Q: The target is a response regulator receiver domain-containing protein from Bacteroidota.

Target sequence: MDTAKILVIGNHPEIMQIILRLINNKPEWNGTGAFTCDEAIAMLTEQPFQMVLMGAGIREEENNRLCKFVSTNMPNIPVVQHYGGGSGLLFAEIYEALAPK

Starting antibody Fv: VH: EVQLLESGGGLVQPGGSLRLSCAASGFTFSDHNMSWVRQAPGKGLEWVSSISHRGDIIYYADSVKGRFTISRDNSKNTLYLQMNSLRAEDTAVYYCARDGGNWFFPRDNMDVWGQGTTVTVSS VL: QAVLTQPASLSASPGASASLTCTLRSGFSVGIRFIYWYQQKPGSPPQYLLRYFSDSIKQQGSGVPSRFSGSKDASANAGILLISGLQSEDEADYYCMIAHNYLKVFGGGTKLTVL

Folding the sequences together gives this model.
């Protein structure tokens, strides 16, 4: 019914584009990307998101800073680590994050 | 070159309707979120509505919610604004604006604007 | 209470600098968002100038001279547009904007006069 807005964070443009293409091929999802923690924070304030997907290549201190920002300001938004692998794992990660609790 | 051209403005009585169009050229229209922004005579800018690149996410300013409908036809590179139940305070120049970036790195910077089309609501 | 407050007018001499402020209402922190700036000359549509989050995360609009720059005053909760080396063609209305939950909110605008 409603499209789920998904923020993908990562510092590898080629991998990011692949992930976003896979997400946006599903009409129930709408994915956009951010390359840095500060860019992600700005986007989270500008647009309502239903989840955040942390990609590979984000430094641990930036990952922690973003998780703290989300948990403090938007505690109902899951922040999920993407561990790589094929599209099946990606979709499973998203479905689990967006599942009703 | 990137261009946006609005049309469909005119004089209408209160309670009437108008449909604005914005023809886009010089860029991949379906890659961009789009917005309508208006400016009443002698006044500042007021955001009206935005629509995502594939049309699935739509937002309105409170002042127009329930009366205006934004839509797009990506096969025609055209953005629309259906305005119903018009009021005198809707009198303005209406601008079509393109958000910068693309569908996977959108920006809210409205980097290209049309010349505007004038809507006058007067009895 | 307005979300963004800009002074209605500002005057400065050619060759000088102008500092245009955009103050966010309590409840909106300048530190966690982009501030967007637009220029509008009489009879013309607005033109995008730039956006500023930090010195490392900012973006200049296409063709916008480097004498236009952004900054923030965190203690005043304000975005700032600095225009250096003022020229007569810089006489215009200037609007700040933020995006919040898909809503785009403009300030009331500042009329800059170059005397």
């Amino acid at each position: 019914m409603d499209t789920a807005k998904i923020l993908v964070i990562g510092n590898h443009p080629e991998i990011m584009q692949i992930i976003l293409r896979l997400i946006n091929n599903k009409p129930e999802w709408n994915g956009t990307g951010a390359f840095t923690c500060d860019e992600a924070i700005a986007m989270l304030t500008e647009q309502p998101f239903q989840m955040v997907l942390m990609g590979a290549g984000i430094r641990e201190e930036e990952n922690n800073r973003l998780c703290k920002f989300v948990s403090t300001n938007m505690p109902n938004i899951p922040v999920v680590q993407h561990y790589g692998g094929g599209s099946g794992l990606l979709f499973a990660e998203i479905y689990e994050a967006l599942a009703p609790k | 070159e990137v261009q946006l051209l609005e049309s469909g403005g005119g004089l209408v009585q209160p309670g009437g309707s108008l449909r604005l169009s914005c023809a886009a050229s010089g860029f991949t229209f379906s890659d961009h979120n789009m917005s309508w922004v208006r400016q009443a005579p002698g006044k500042g800018l007021e955001w009206v509505s935005s629509i995502s690149h594939r049309g699935d996410i739509i937002y309105y300013a409170d002042s127009v919610k329930g009366r205006f409908t934004i839509s797009r036809d990506n096969s025609k590179n055209t953005l629309y604004l259906q305005m119903n139940s018009l009021r005198a305070e809707d009198t303005a120049v209406y601008y079509c604006a393109r958000d910068g970036g693309n569908w996977f790195f959108p920006r809210d910077n409205m980097d290209v604007w049309g010349q505007g089309t004038t809507v006058t609501v007067s009895s | 209470q307005a979300v963004l407050t800009q002074p209605a007018s500002l005057s400065a001499s050619p060759g000088a600098s102008a500092s245009l402020t955009c103050t966010l209402r309590s409840g909106f922190s300048v530190g966690i968002r982009f501030i967007y700036w637009y220029q509008q000359k009489p009879g013309s549509p607005p033109q995008y100038l730039l956006r500023y989050f930090s010195d490392s995360i900012k973006q200049q609009g296409s063709g916008v001279p480097s004498r236009f720059s952004g900054s923030k005053d965190a203690s005043a909760n304000a975005g700032i547009l600095l225009i250096s080396g003022l020229q007569s063609e810089d006489e215009a209305d200037y609007y700040c904007m933020i995006a919040h939950n898909y809503l785009k909110v403009f300030g009331g605008g500042t009329k800059l006069t170059v005397l």

A: All structures and binding effects discussed here are computed rather than measured.

Q: Numbering each chain sequentially, light-chain F53 in CDR-L2 rests against target D38 and A42. What does F53K do?

A: Computed binding goes down sharply, and the design has no reliable pose from which to read contacts. Lysine might seem a natural partner for D38, but this spot on the target helix probably prefers a nonpolar side chain.

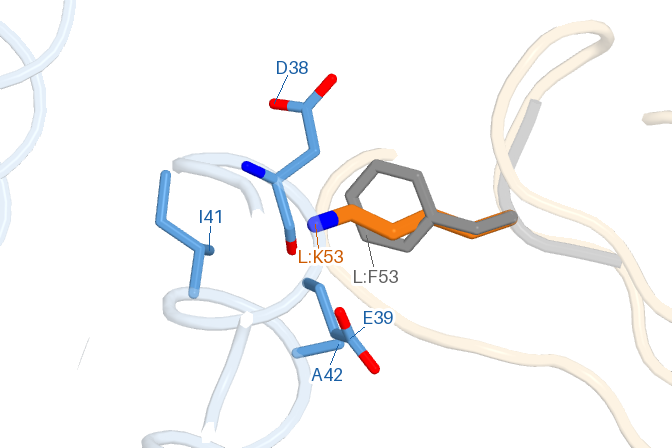
Light-chain F53K, overlaid on the earlier pose near target D38, E39, I41 and A42, with the old side chain gray, the new one orange and target residues blue. The close-ups each come from a single predicted structure, whose polar contacts are dashed; only those that persist from model to model count as bonds in the text.

Q: Heavy-chain D56 in CDR-H2 touches target T3 and hydrogen-bonds to N30. How does D56L fare?

A: It is predicted to be neutral, so the start remains the running best. Leucine meets target P27 instead, perhaps offsetting the lost contacts, which include light-chain I32's backbone hydrogen bond to target T45.

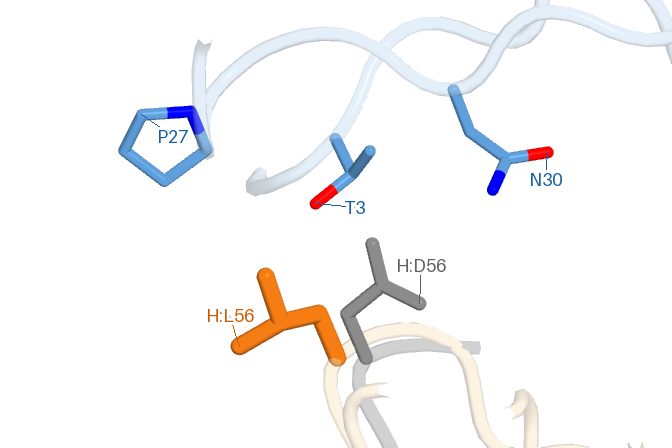
Heavy-chain D56L with target T3, P27 and N30.

Q: In CDR-L1, light-chain I32 lies against target I41, T45 and F69, while its neighbor R33 grazes T45. What about I32L+R33K?

A: Predicted affinity is lower. Leucine only brushes target T45 and N73, and lysine stays marginal. Light-chain positions 32 and 101 lose their backbone bonds to T45, though light-chain Y102 gains a hydrogen bond to target P48. Leucine's different branching may fit poorly, but neither mutation is tested alone.

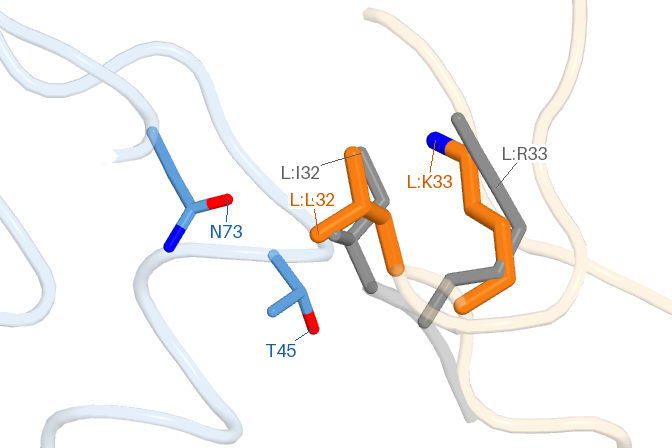
Light-chain I32L+R33K near target T45 and N73, with the old binder overlaid on the new pose.

Q: Light-chain Y102 in CDR-L3 contacts target P48 and bonds backbone to backbone with E46. What if it changes along with that same isoleucine, as I32T+Y102K?

A: This design comes out behind in the prediction. Lysine preserves tyrosine's contacts. Threonine keeps target I41 and the bond to T45 but no longer packs against T45 or F69, suggesting that a smaller, more polar residue covers this patch inadequately.

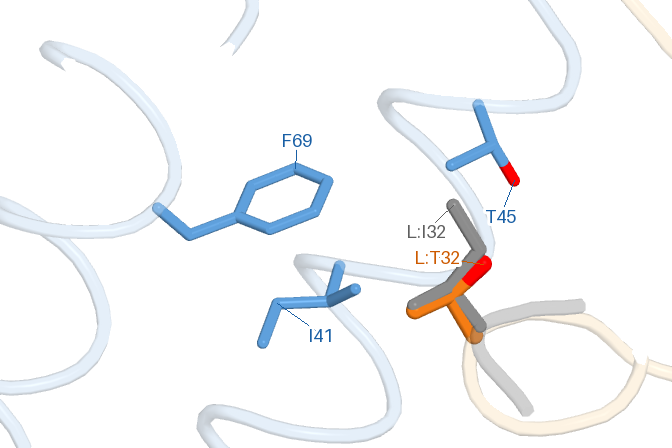
Light-chain I32T with target I41, T45 and F69.

Q: Heavy-chain I57 in CDR-H2 sits on target strand residues K5 and N30. How about I57E+Y102T, which also replaces the light-chain tyrosine beside target P48?

A: Computed binding holds steady. Glutamate forms a salt bridge with K5 and a hydrogen bond to N30, while threonine keeps tyrosine's contacts and adds target Q47. Losses elsewhere, at target L20, N24 and T45, may cancel these gains.

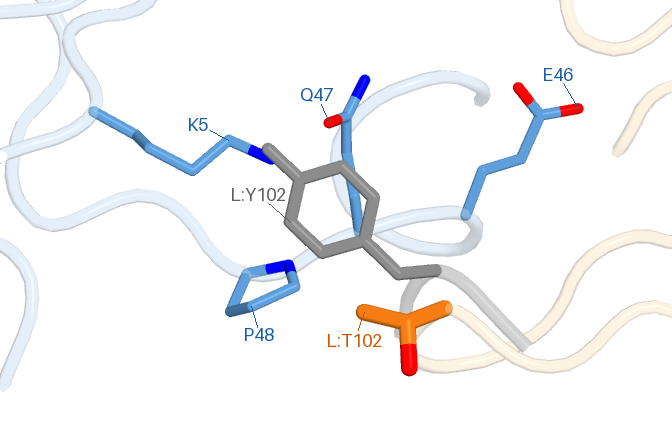
Light-chain Y102T with target K5, E46, Q47 and P48.

Q: Heavy-chain P106 in CDR-H3 leans on target T32. What happens with heavy-chain I57L+P106I?

A: Predicted affinity is about the same. Leucine retains target K5 and N30, and the backbones of heavy-chain I106 and F104 now hydrogen-bond to T32. Replacing proline frees a backbone NH but sacrifices rigidity, possibly an even trade.

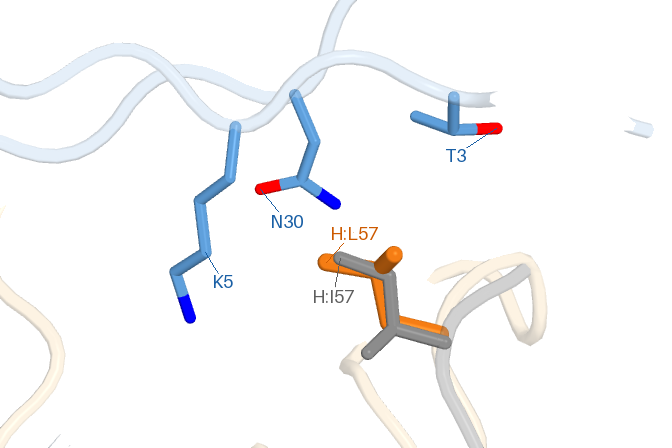
Heavy-chain I57L with target T3, K5 and N30.

Q: And light-chain Y102G, removing the ring that touches target P48?

A: It is predicted to bind better and becomes the running best. Glycine gives up P48 but keeps the backbone bond to target E46. The contacts alone don't explain the gain; glycine's flexibility may let the loop make that bond with less strain.

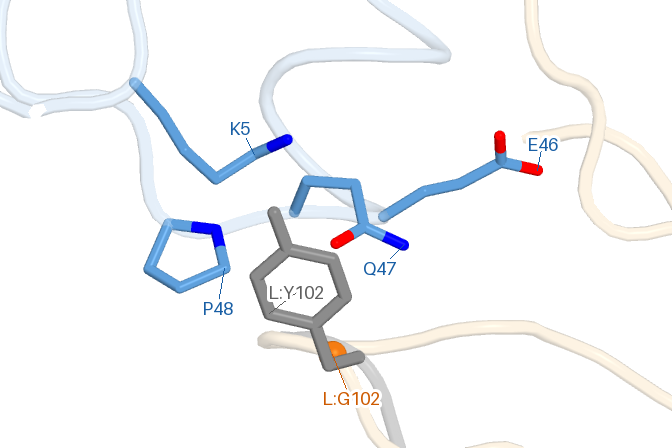
Light-chain Y102G with target K5, E46, Q47 and P48.

Q: Heavy-chain F104 in CDR-H3 covers target Q17 and L20 and pairs its backbone with G33. With light-chain Y102G carried forward, what does F104Y do?

A: The prediction is essentially unchanged. Tyrosine keeps those contacts and adds a hydrogen bond to Q17, which may merely replace bonds to water.

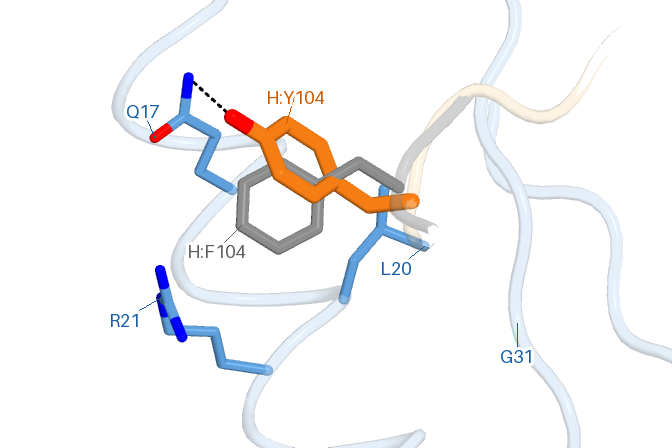
Heavy-chain F104Y with target Q17, L20, R21 and G31.

Q: What about light-chain I32P, where isoleucine meets target I41, T45 and F69?

A: It comes out level with the running best. Proline loses I41 but still contacts T45 and F69, with a backbone bond to T45. Both earlier designs that changed this position lose F69, hinting that reaching this ring matters.

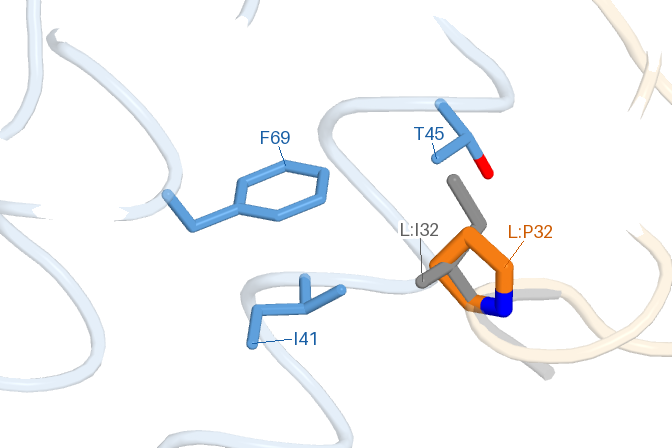
Light-chain I32P with target I41, T45 and F69.

Q: Light-chain H100 in CDR-L3 only skims target T45 and E46. Does H100Q matter?

A: It is predicted to be neutral. Glutamine is just as peripheral, so this side chain probably contributes little.

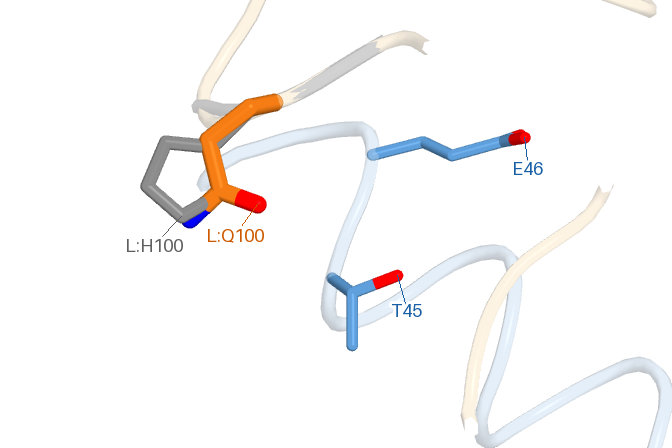
Light-chain H100Q with target T45 and E46.

Q: Heavy-chain Y59 in CDR-H2 rests on target P48. How does Y59D compare?

A: Computed binding hardly moves. Aspartate leaves P48 and only brushes target Q47, suggesting that covering this loop proline is dispensable.

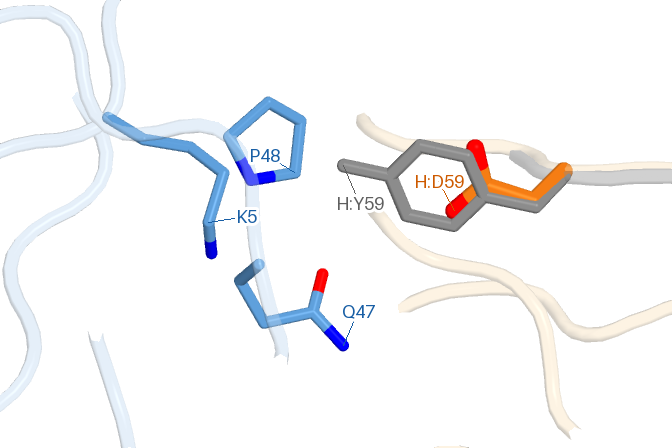
Heavy-chain Y59D with target K5, Q47 and P48.

Q: In the running best, heavy-chain I57 touches target T3, K5 and N30, and heavy-chain R107 in CDR-H3 forms a salt bridge with target E39. What of I57D+R107Y?

A: Predicted affinity stays similar. Aspartate pairs with K5, while tyrosine scarcely reaches E39. One salt bridge may compensate for the other, or neither may be worth much.

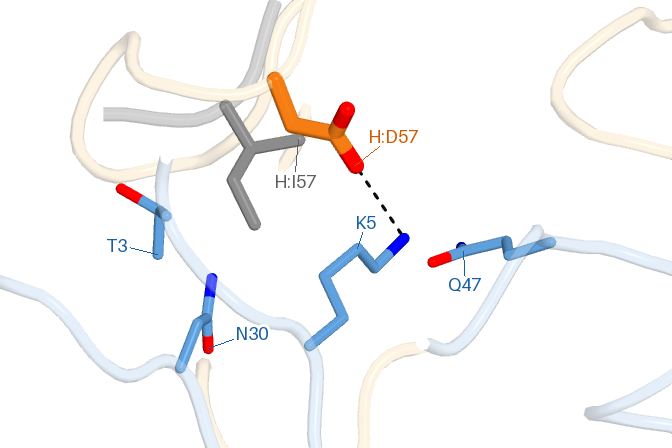
Heavy-chain I57D with target T3, K5, N30 and Q47.

Q: Heavy-chain H53 in CDR-H2 grazes target N30, and light-chain R33 grazes target A42 and T45. What does H53N+R33Q give?

A: Neither gain nor loss is predicted. Asparagine has no consistent target contact and glutamine only skims T45, so there is probably little at stake.

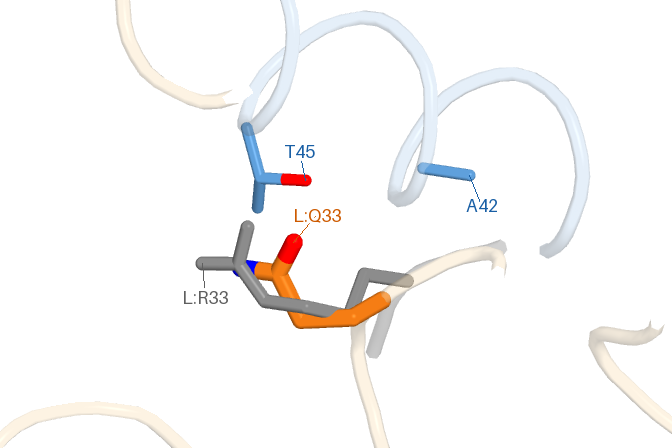
Light-chain R33Q with target A42 and T45.

Q: Heavy-chain D108 in CDR-H3 lies near target E46 and hydrogen-bonds to Q47, while light-chain F53 covers target D38 and A42. How does D108Q+F53L fare?

A: Computed binding goes up, making this the running best. Glutamine settles against E46, and leucine keeps D38 and A42. Light-chain R33 gains packing against target T45, while light-chain Y36 and I57 lose theirs against E46 and D38, respectively. Relieving repulsion between two carboxylates is a plausible reason, though neither mutation can be credited separately.

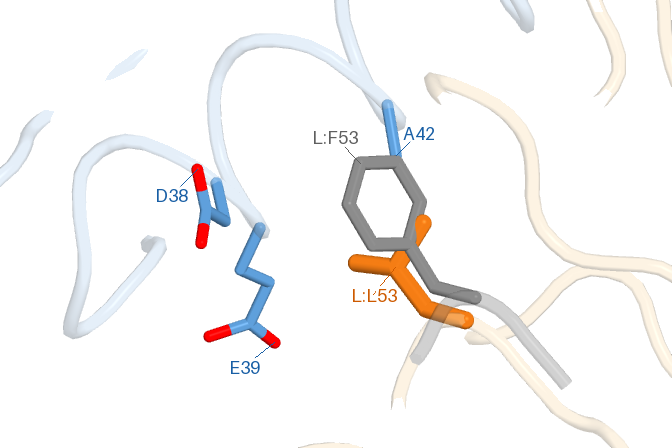
Light-chain F53L with target D38, E39 and A42.

Q: With that pair carried forward, heavy-chain F104 contacts target Q17, L20 and R21. What does F104Q do?

A: It is predicted to bind about equally well. Glutamine retains only L20 and the backbone bond to target G33, so the aromatic ring appears optional.

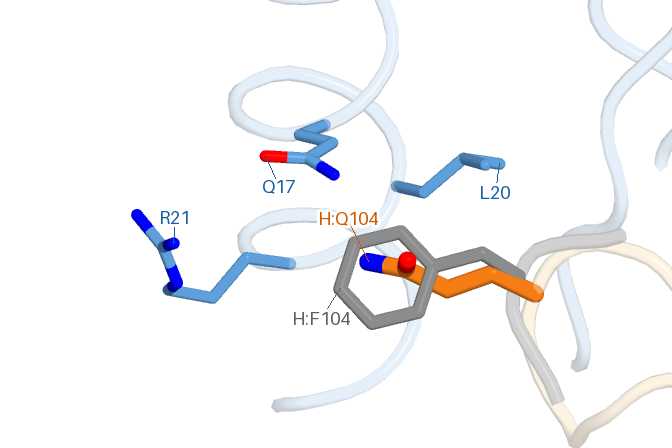
Heavy-chain F104Q with target Q17, L20 and R21.

Q: And heavy-chain I57T+F104E, changing that same phenylalanine and the isoleucine on target K5 and N30?

A: The pair is predicted to be neutral. Threonine barely reaches K5, and other heavy-chain residues lose contacts with target L20, N24 and N30, against gains at T3 and E46. Glutamate still touches L20 and bonds to target G33 through its backbone, which may be what this position chiefly supplies.

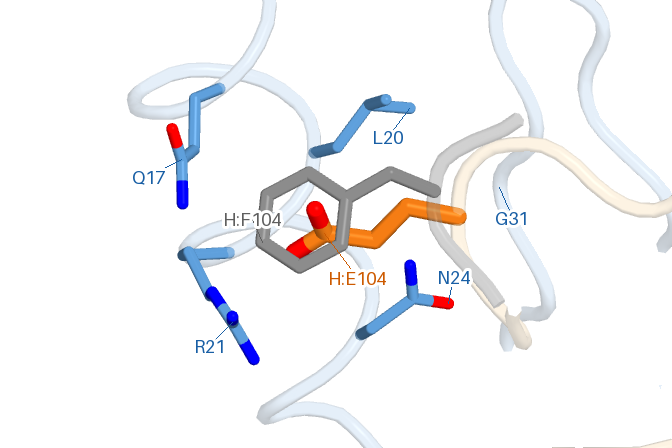
Heavy-chain F104E with target Q17, L20, R21, N24 and G31.

Q: Which design is best overall?

A: The one combining light-chain F53L+Y102G with heavy-chain D108Q, whose predicted affinity is far higher than the start's.

Its sequence: VH: EVQLLESGGGLVQPGGSLRLSCAASGFTFSDHNMSWVRQAPGKGLEWVSSISHRGDIIYYADSVKGRFTISRDNSKNTLYLQMNSLRAEDTAVYYCARDGGNWFFPRQNMDVWGQGTTVTVSS VL: QAVLTQPASLSASPGASASLTCTLRSGFSVGIRFIYWYQQKPGSPPQYLLRYLSDSIKQQGSGVPSRFSGSKDASANAGILLISGLQSEDEADYYCMIAHNGLKVFGGGTKLTVL

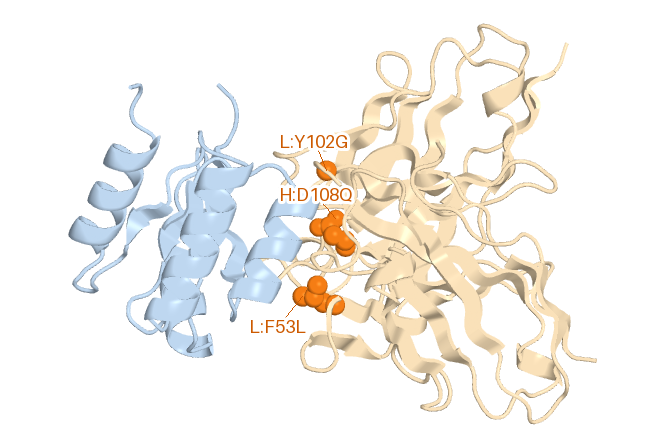
The whole final complex, with the target pale blue, the binder pale orange and side chains that differ from the start as orange spheres.

Q: What does this target want from a binder?

A: The predictions favor uncharged partners along the target's acidic stretch from D38 to E46. That means nonpolar leucine or phenylalanine at light-chain 53, isoleucine or proline at light-chain 32 to reach target F69, and probably neutral glutamine at heavy-chain 108. Light-chain Y36 hydrogen-bonds to target E46, and the backbone of light-chain 101 and 102 holds T45 and E46, with glycine preferred at 102.

Heavy-chain W103 and F105 lay aromatic rings on the target helix spanning M16 to N24, and heavy-chain R54 bonds to the target backbone, though no mutation tests these three. Heavy-chain 104 accepts aromatic, polar or acidic residues, all keeping the backbone bond to target G33, and heavy-chain 56, 57 and 59 are tolerant too.

The predictions argue most strongly against lysine at light-chain 53. More tentatively, because the mutations come in pairs, they disfavor leucine or threonine at light-chain 32 and a negative charge beside target E46.